The target is a chalcone isomerase domain-containing protein from Vibrio, of which this sequence may be a single domain. The site spans a pair of strands joined by an exposed hydrophobic turn, along with neighboring helices and loops. The binder is a helical minibinder of 90 residues.

Target sequence: MKVIQKTILAACASSVFISQVALSSNAGTEQHWGQWPSVGQAQLSVFIFDVYQSNLKTPTGDYLQQDDVTPHPLALSIDYQRDISQRQLIDATEEQWQKLGYGDAERKHWIRQLDQIFPDIEEGQNLTYVTDGQYGQFYYTTASQTAPSMIGTVNDEALNDAFLSIWLSPKTQYPELRSQLIGNE

Starting binder: QRPRFSPPDLFAIVAEEMEEILEEENVFFHGDDSEDRFRRVFREFADRLRERLDPEDARAAIALFLAKAAERNEDNPEFADALRELARRQ

Predicted structure:
């Protein structure tokens, strides 16, 4: 199985042929993306009230969009400054997809996947999405100074692109946030 | 009969009421996307302050809140200018 990404990572993985299914399920999902340089950071606020701070990271510190909002590996890390329930996360995601023009059948299909992944989040916690450019993983950190837990995977390239399009599409509802995240200012 | 509020106390009351409204309208995670939602938020805001404060105190506190909000939103100059215009009309 050959992924097109240039993962210079020595993934050793493995080995491969012995890699039993159970062993491969979470292997290699460690915090390598935590050492990636930041492309940009942005603060989302409503009036005087802080909502979250986001950070876009890539292996090089650059974001080089072409046709695809995920042309290379990246991590979108969100530090929440207010509580948000799972239902609110789901509803916010679906609303942004509707405004981006995704159809009802697609949105319902993707929401069923996210329903099984998203947690309730408390102020001070982090949700990070990491993608190789096609597929990705969600990590959830419940307190500062603790290691992230992998809480779900996205094996649907259309969902990967649609989720990141909320922040990275040129048609985003948050053009100032996008500009800061991709390093433009 | 009610005690008078200092300017910092008035600002805290106004900020508290706005924060509650934004939470109830689920604005924090849906953005500030529509004029209709924004108008509904401000209508409710004015109604709550009218019930809680003198009109003169309410106007001063609202103007201060809007001016502070404009300062925090200079990265969106059209929005910041709209907030400053609303503050001037109080």
């Amino acid at each position: 199985m050959k992924v097109i990404q240039k993962t210079i990572l020595a993934a050793c993985a493995s080995s491969v042929f012995i890699s039993q299914v159970a062993l491969s399920s979470n292997a290699g999902t460690e915090q390598h993306w935590g050492q990636w340089p930041s492309v940009g950071q942005a603060q989302l606020s409503v009036f005087i009230f802080d909502v979250y701070q986001s950070n876009l990271k890539t292996p090089t510190g650059d974001y080089l969009q072409q046709d695809d909002v995920t042309p290379h590996p990246l991590a979108l890390s969100i530090d929440y400054q207010r509580d948000i329930s799972q239902r609110q996360l789901i509803d916010a995601t679906e609303e942004q997809w509707q405004k981006l023009g995704y159809g009802d059948a697609e949105r319902k299909h993707w929401i069923r996947q996210l329903d099984q992944i998203f947690p309730d989040i408390e102020e001070g916690q982090n949700l990070t999405y990491v993608t190789d450019g096609q597929y990705g993983q969600f990590y959830y950190t419940t307190a500062s100074q603790t290691a992230p837990s992998m809480i779900g995977t996205v094996n649907d390239e259309a969902l990967n692109d649609a989720f990141l399009s909320i922040w990275l599409s040129p048609k985003t509802q948050y053009p100032e946030l996008r500009s800061q995240l991709i390093g433009n200012e | 009969q009610r005690p008078r509020f200092s300017p910092p106390d008035l600002f805290a009351i106004v900020a508290e009421e706005m924060e509650e409204i934004l939470e109830e309208e689920n604005v924090f995670f849906h953005g500030d996307d529509s004029e209709d939602r924004f108008r509904r938020v401000f209508r409710e805001f004015a109604d709550r302050l009218r019930e809680r404060l003198d009109p003169e105190d309410a106007r001063a506190a609202i103007a201060l809140f809007l001016a502070k909000a404009a300062e925090r939103n200079e990265d969106n100059p059209e929005f910041a200018d709209a907030l400053r215009e609303l503050a001037r009309r109080q």

All structures and outcomes here are predictions from a structural model, plausible but not verified by experiment. Each variant alters the reference, meaning the best binder so far, and is compared with it.

## Variant 1: A15M + R72W

In the starting binder, Ala15 rests on the target's Phe49. Binder Arg72 lies against target Ile48, hydrogen-bonds to its backbone and forms a salt bridge with target Asp50.

The calculation strongly disfavors the pair. Met15 reaches target Ile48 as well as Phe49, but Trp72 keeps only the packing on Ile48. Binder Met18 and Phe42 also lose target Phe47, and binder Glu23 loses its salt bridge to target Arg82. The missing polar bonds at position 72 are a likely cost, though the methionine may contribute.

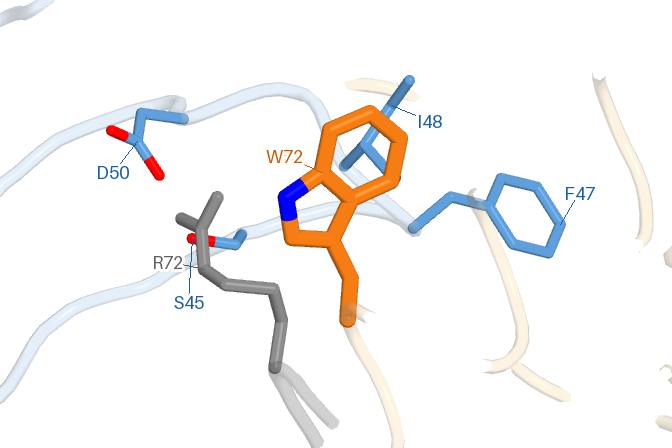
R72W near target Ser45, Phe47, Ile48 and Asp50, with the old side chain in gray, the new one in orange and target residues in blue. Here and below, any dashes link polar atoms that lie close in one sampled model; a bond that most other predictions lack is treated as absent in the text.

## Variant 2: F65V + R72V

Binder Phe65 covers the target's turn at Phe47, Ile48 and Phe49, while binder Arg72 bonds to the Ile48 backbone and Asp50.

This variant is heavily disfavored, and the model cannot place it reliably. Two short valines probably leave the turn poorly covered and Asp50 without its partner.

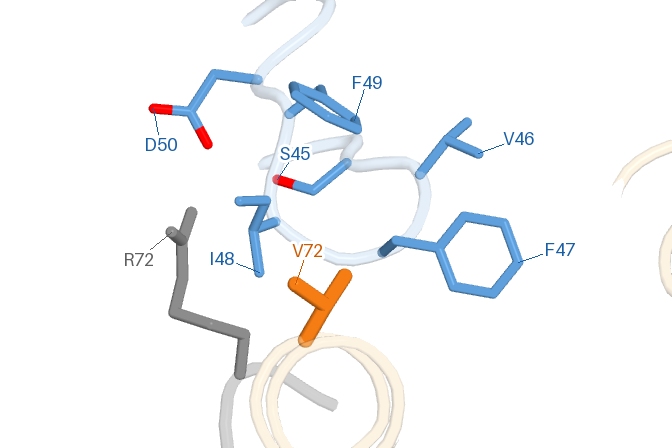
R72V, with the variant superimposed on the earlier pose, beside the target's Ser45 to Asp50.

## Variant 3: A15L + R72Y + L83R

Binder Ala15 touches target Phe49, Arg72 holds target Ile48 and Asp50, and Leu83 sits against target Phe47.

The combination is disfavored by the calculation. The binder shifts, with Leu15 on target Ile48 and Phe49, Tyr72 on Phe47 and Ile48, and Arg83 finding no stable partner. Binder Met18 and Phe38 lose Phe47, and binder Leu22 loses target Val46. The added packing apparently cannot offset the lost salt bridge and the disturbed lining around Phe47.

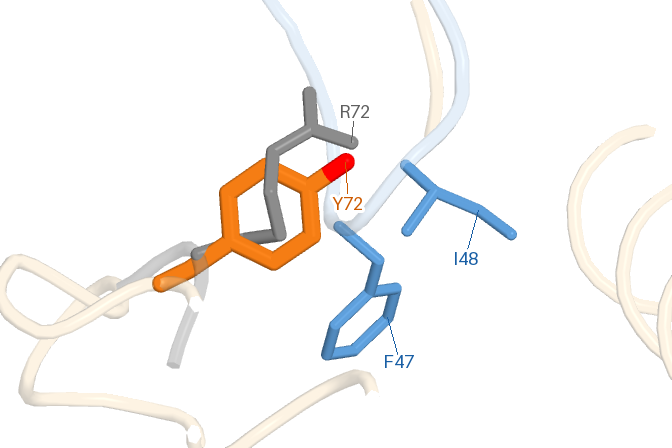
R72Y beside target Phe47 and Ile48, with the old binder superimposed on the new pose.

## Variant 4: F29M + F65L + L83M

Binder Phe29 lies against target Val51, Tyr80 and Ile84. Binder Phe65 spans the target's turn, and Leu83 meets target Phe47.

The calculation comes down firmly against this set. Met29 trades target Val51 for Ala92, Leu65 no longer reaches Phe49, and Met83 has no lasting contact. Binder Leu22 loses Phe47, and binder Glu23 exchanges its salt bridge with target Arg82 for a hydrogen bond to Gln88. All three new residues are hydrophobic, which suggests that shape matters as well.

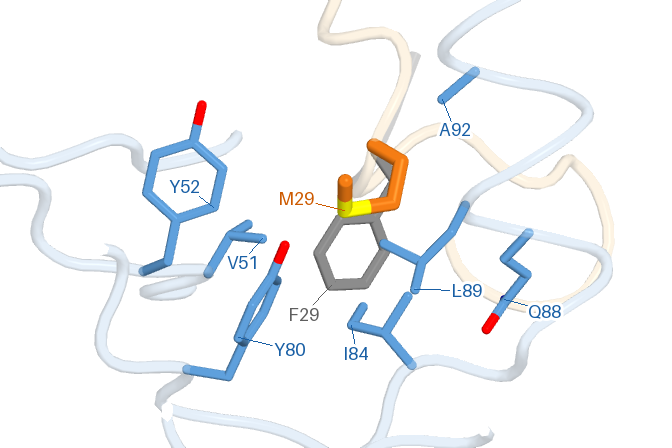
F29M among target Val51, Tyr80, Ile84 and Ala92.

## Variant 5: L22I + F38M

Binder Leu22 nestles against target Val46, Phe47 and Phe49, and binder Phe38 touches Phe47.

Conservative as they look, these changes are strongly disfavored, and no dependable pose emerges. Isoleucine branches closer to the backbone than leucine and may fit poorly here, but its effect cannot be separated from that of Met38.

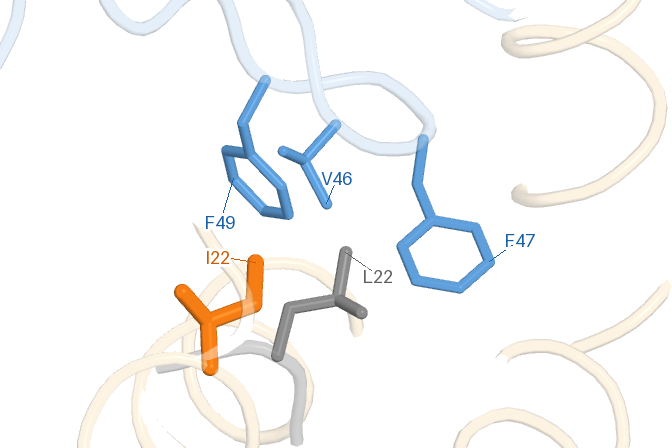
L22I next to target Val46, Phe47 and Phe49.

## Variant 6: M18V + F28L + D47R

Binder Met18 contacts target Phe47 and Phe49, and binder Phe28 sits among target Val46, Phe49, Val51 and Arg82. The binder's Asp47 has no regular contact with the target.

The result is sharply disfavored, with the binder's placement uncertain. Shrinking two side chains that share target Phe49 could hollow out the interface, and the charge reversal may affect the binder itself.

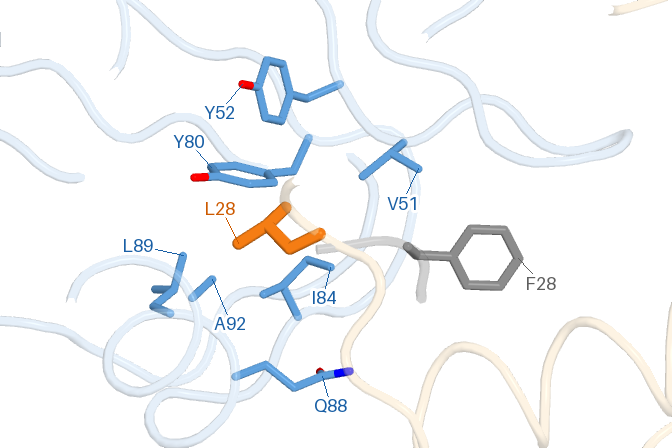
F28L with target Val51, Tyr52, Ile84, Leu89 and Ala92.

## Variant 7: F28I + F38W + A69G

Binder Phe28 engages target Val46, Phe49, Val51 and Arg82, while binder Phe38 and Ala69 both meet target Phe47.

The calculation disfavors this variant. In a shifted pose, Ile28 retains only target Val51 and Arg82, Trp38 grazes Val46, and Gly69 skims Phe47 and Ile48. Binder Phe29 picks up target Gln88, but binder Phe11 and Leu22 lose packing on the turn and its adjoining strand. A looser hold on that region is the likely cause.

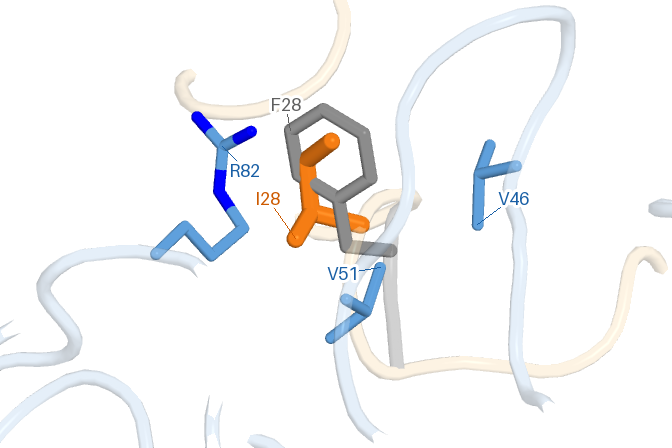
F28I near target Val46, Val51 and Arg82, with the old binder overlaid on the new pose.

## Variant 8: D32S + A69S

Binder Asp32 is a loop residue without a consistent target contact, and binder Ala69 abuts target Phe47.

These changes are favored by the calculation, and the variant becomes the reference. Ser32 brushes target Lys99, and Ser69 keeps the packing on Phe47. The contacts hardly explain the gain, although removing a negative charge near target Glu95 might help.

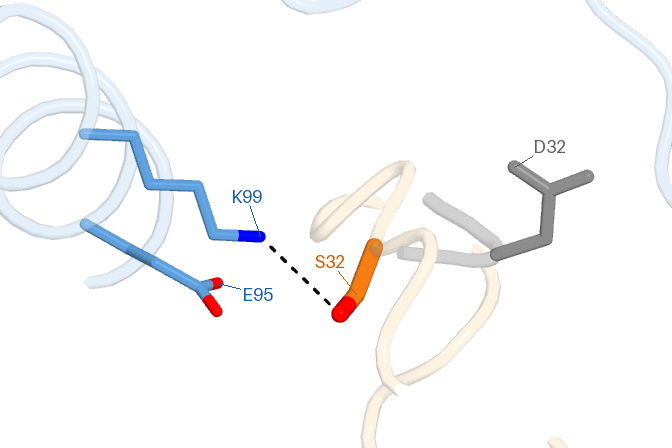
D32S near target Glu95 and Lys99.

## Variant 9: F38I

Binder Phe38 is one of the side chains surrounding target Phe47.

The calculation is essentially indifferent, so the reference stands. Ile38 makes no sustained target contact, while binder Asn76 gains one with target Glu176. The ring at position 38 seems dispensable, perhaps because other binder residues still enclose Phe47.

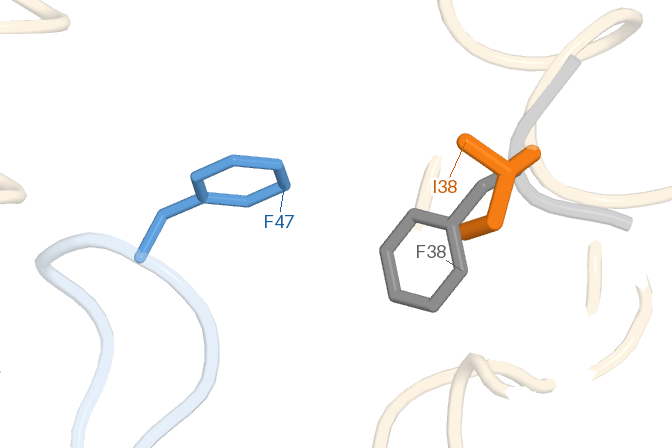
F38I beside target Phe47.

## Variant 10: A15R + F28L

Binder Ala15 and Phe28 both touch target Phe49, with Phe28 also reaching Val46, Val51 and Arg82.

Together the changes are strongly disfavored. Arg15 lies on target Ile48 and Phe49, and the pose moves. Leu28 relocates to target Tyr52, Ile84, Leu89 and Ala92, with a backbone hydrogen bond to Tyr174, and binder Val27 takes up target Val51. Binder Leu22 loses Val46, and the salt bridge from binder Glu23 to target Arg82 breaks. The loop appears to slip out of register, and its new contacts do not compensate.

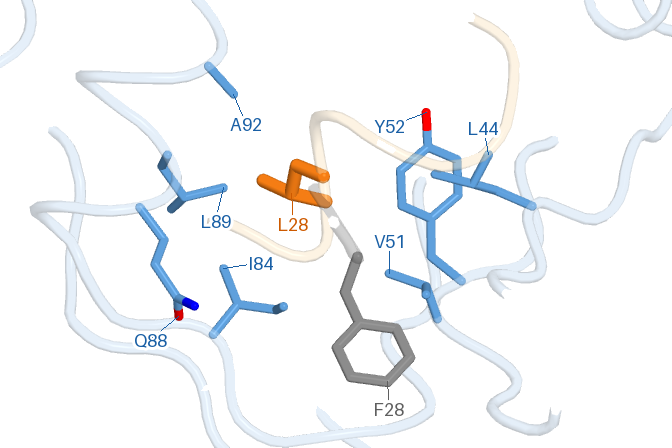
F28L among target Val51, Tyr52, Ile84, Leu89 and Ala92.

## Variant 11: F29V + H30F + F38I

Binder Phe29 contacts target Val51, Tyr80, Arg82 and Ile84. Binder His30 leans on target Glu95 and hydrogen-bonds to it, and Phe38 touches target Phe47.

The calculation favors this trio, which is carried forward as the reference. The pose adjusts, and Phe30 settles among target Ala92, Gln96, Ile166, Trp167 and Tyr174. Val29 packs against target Gln88, Leu89 and Ala92, and its backbone hydrogen-bonds to Tyr52. Binder Glu23 and Asn26 gain hydrogen bonds with target Gln88, while Ile38 stays off the target.

Because F38I alone is neutral, the gain probably comes from the two loop changes. Phenylalanine suits this largely hydrophobic, aromatic pocket, and the smaller valine may let the loop approach it.

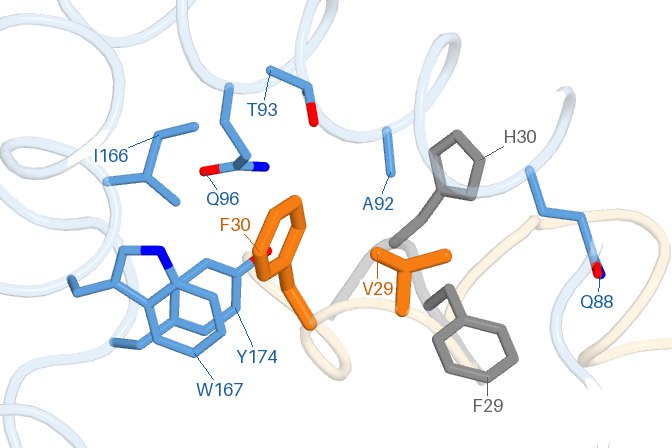
F29V + H30F with target Gln88, Ala92, Gln96, Ile166, Trp167 and Tyr174.

## Variant 12: F28T + G31F + S32G

Binder Phe28 still sits on target Val46, Phe49, Val51 and Arg82. Binder Gly31 lightly touches target Leu44, Val46 and Tyr174, and Ser32 grazes Tyr174.

By a wide margin, the calculation disfavors this loop, and it yields no trustworthy pose. Threonine gives up a large hydrophobic surface, and a ring at position 31 may not fit where glycine passes close to the target.

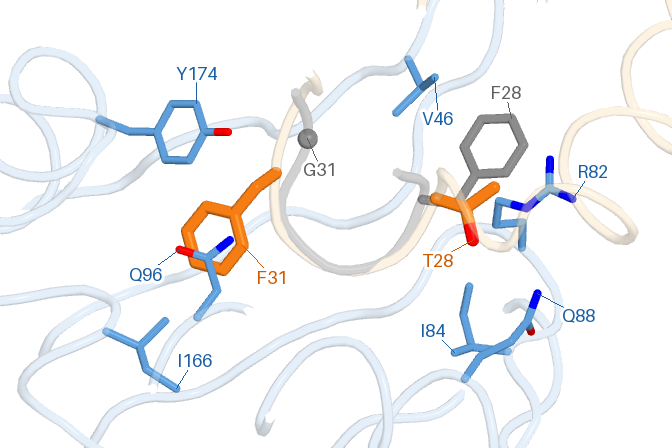
F28T + G31F near target Val46, Arg82, Ile84, Gln96 and Tyr174.

## Variant 13: E23N + F28E + L83I

Binder Glu23 forms a salt bridge with target Arg82 and a hydrogen bond with Gln88. Binder Phe28 occupies the patch around target Val51, and Leu83 meets target Phe47.

This set is strongly disfavored, leaving the binding geometry unresolved. Glutamate would bring a charge into a mostly nonpolar patch, and asparagine cannot preserve the salt bridge, so either could be responsible.

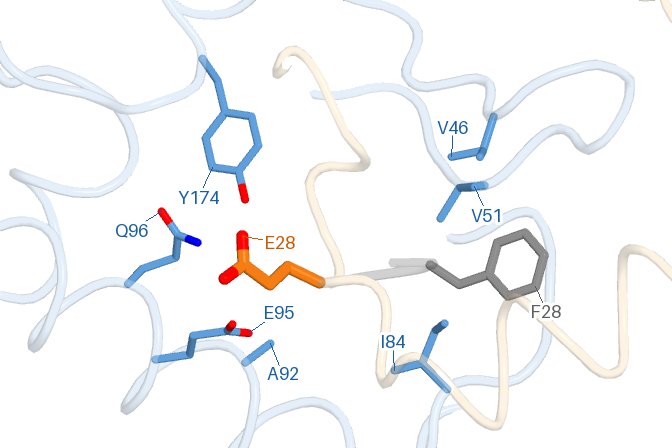
F28E, with the variant overlaid on the earlier pose, near target Val46, Val51 and Ile84.

## Variant 14: E23A + F28M

Binder Glu23 bonds to target Arg82 and Gln88, and binder Phe28 lies between target Val46, Phe49, Val51 and Arg82.

The pair is disfavored by the calculation. Met28 keeps the ring's partners, but Ala23 merely brushes target Gln88. Binder Ala15 gains target Phe49, while binder Val29 loses target Leu89 and its backbone bond to Tyr52. The missing polar links, a more flexible residue at position 28, or both may loosen the loop.

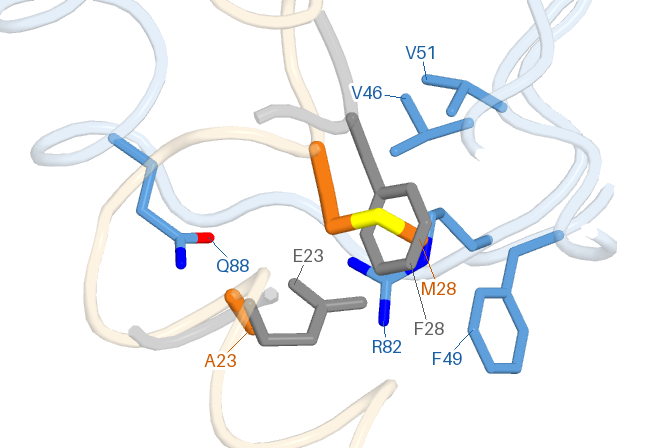
E23A + F28M beside target Val46, Phe49, Val51, Arg82 and Gln88, with the old binder superimposed on the new pose.

## Variant 15: K68Q

Binder Lys68, in the third helix, makes only glancing contact with target Ile48.

Glutamine is favored by the calculation and joins the reference. Its contact with Ile48 is just as light. New hydrogen bonds appear elsewhere, from the backbone of binder Gly31 to target Tyr174 and from binder Asp75 to target Gln180. The benefit is presumably indirect, since the local contacts do not account for it.

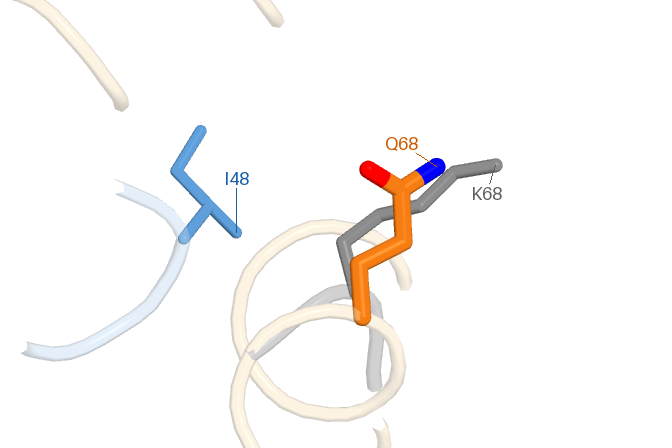
K68Q beside target Ile48.

## Variant 16: F45V

Binder Phe45, in the second helix, has no persistent contact with the target.

The calculation disfavors valine here. Val45 is also off the interface, yet binder Met18 loses target Phe47, and the hydrogen bonds from binder Val29 to target Tyr52 and binder Asp75 to target Gln180 disappear. The ring probably supports the binder's core and thereby positions the residues that do make contact.

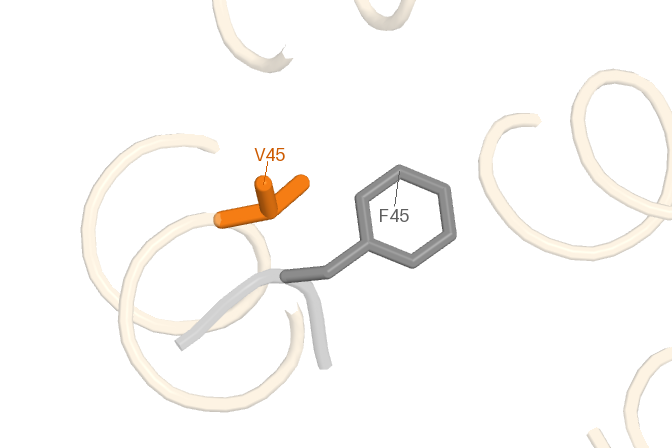
F45V, with no target residue near enough to be drawn.

## Variant 17: M18A + F28L + D33S

Binder Met18 touches target Phe47 and Phe49, and Phe28 contacts target Val46, Phe49, Val51 and Arg82. Binder Asp33 forms a salt bridge with target Lys99, hydrogen-bonds to Gln96 and rests on Gln173 and Tyr174, though it lies near the like-charged Glu95.

This combination is disfavored. Ala18 keeps only target Phe49, Leu28 loses Val51, and Ser33 retains only Gln173, now with a hydrogen bond. Despite some new contacts elsewhere, binder Phe30 loses target Ile166, Phe42 loses target Phe47, and Val29 loses its bond to target Tyr52. Thinner packing and the lost salt bridge likely outweigh any relief of repulsion.

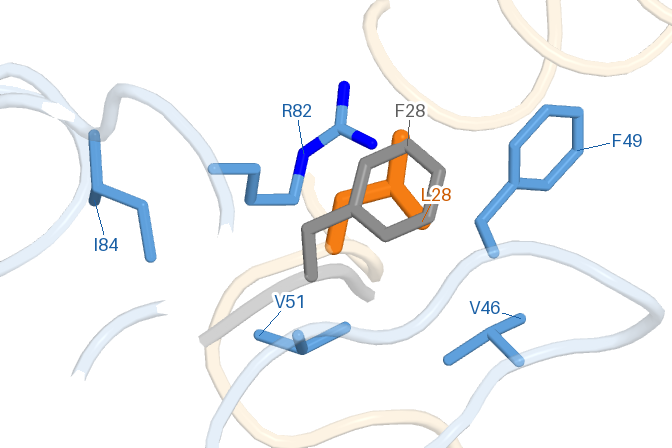
F28L among target Val46, Phe49, Val51, Arg82 and Ile84.

## What the target wants

The best design is variant 15, which carries F29V + H30F + D32S + F38I + K68Q + A69S. The calculation strongly favors it over the start and models its interface with confidence.

Final binder: QRPRFSPPDLFAIVAEEMEEILEEENVFVFGSDSEDRIRRVFREFADRLRERLDPEDARAAIALFLAQSAERNEDNPEFADALRELARRQ

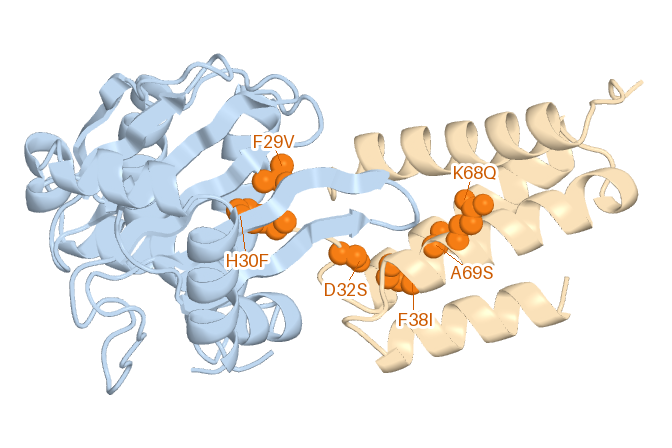
The final complex, with the target in pale blue, the binder in pale orange and the side chains that differ from the start as orange spheres.

The predictions favor a close hydrophobic enclosure for the target's Phe47, Ile48 and Phe49, built from binder Phe11, Met18, Leu22, Val41, Phe42, Phe65 and Leu83. Small residues suit binder positions 15 and 69, and in the final model Ser69 also hydrogen-bonds to the target's Ile48 backbone.

In the binder's loop, they favor Phe28 against target Val46, Phe49, Val51 and Arg82, a compact Val29 on target Leu89 and Ala92, and Phe30 in the pocket formed by target Ile166, Trp167 and Tyr174. Binder Gly31 lets the backbone lie close to Tyr174.

Around these patches, the favored design pairs charges: binder Arg72 with target Asp50, binder Glu19 and Glu23 with target Arg82, binder Asp33 with target Lys99, and binder Arg37 with target Glu95.

The predictions argue against replacing binder Phe28 or Arg72, enlarging Ala15, or trimming Met18 or Phe65. Every variant that does so is disfavored, although each carries other changes too. They also argue against shrinking binder Phe45, which appears to support the interface without touching the target.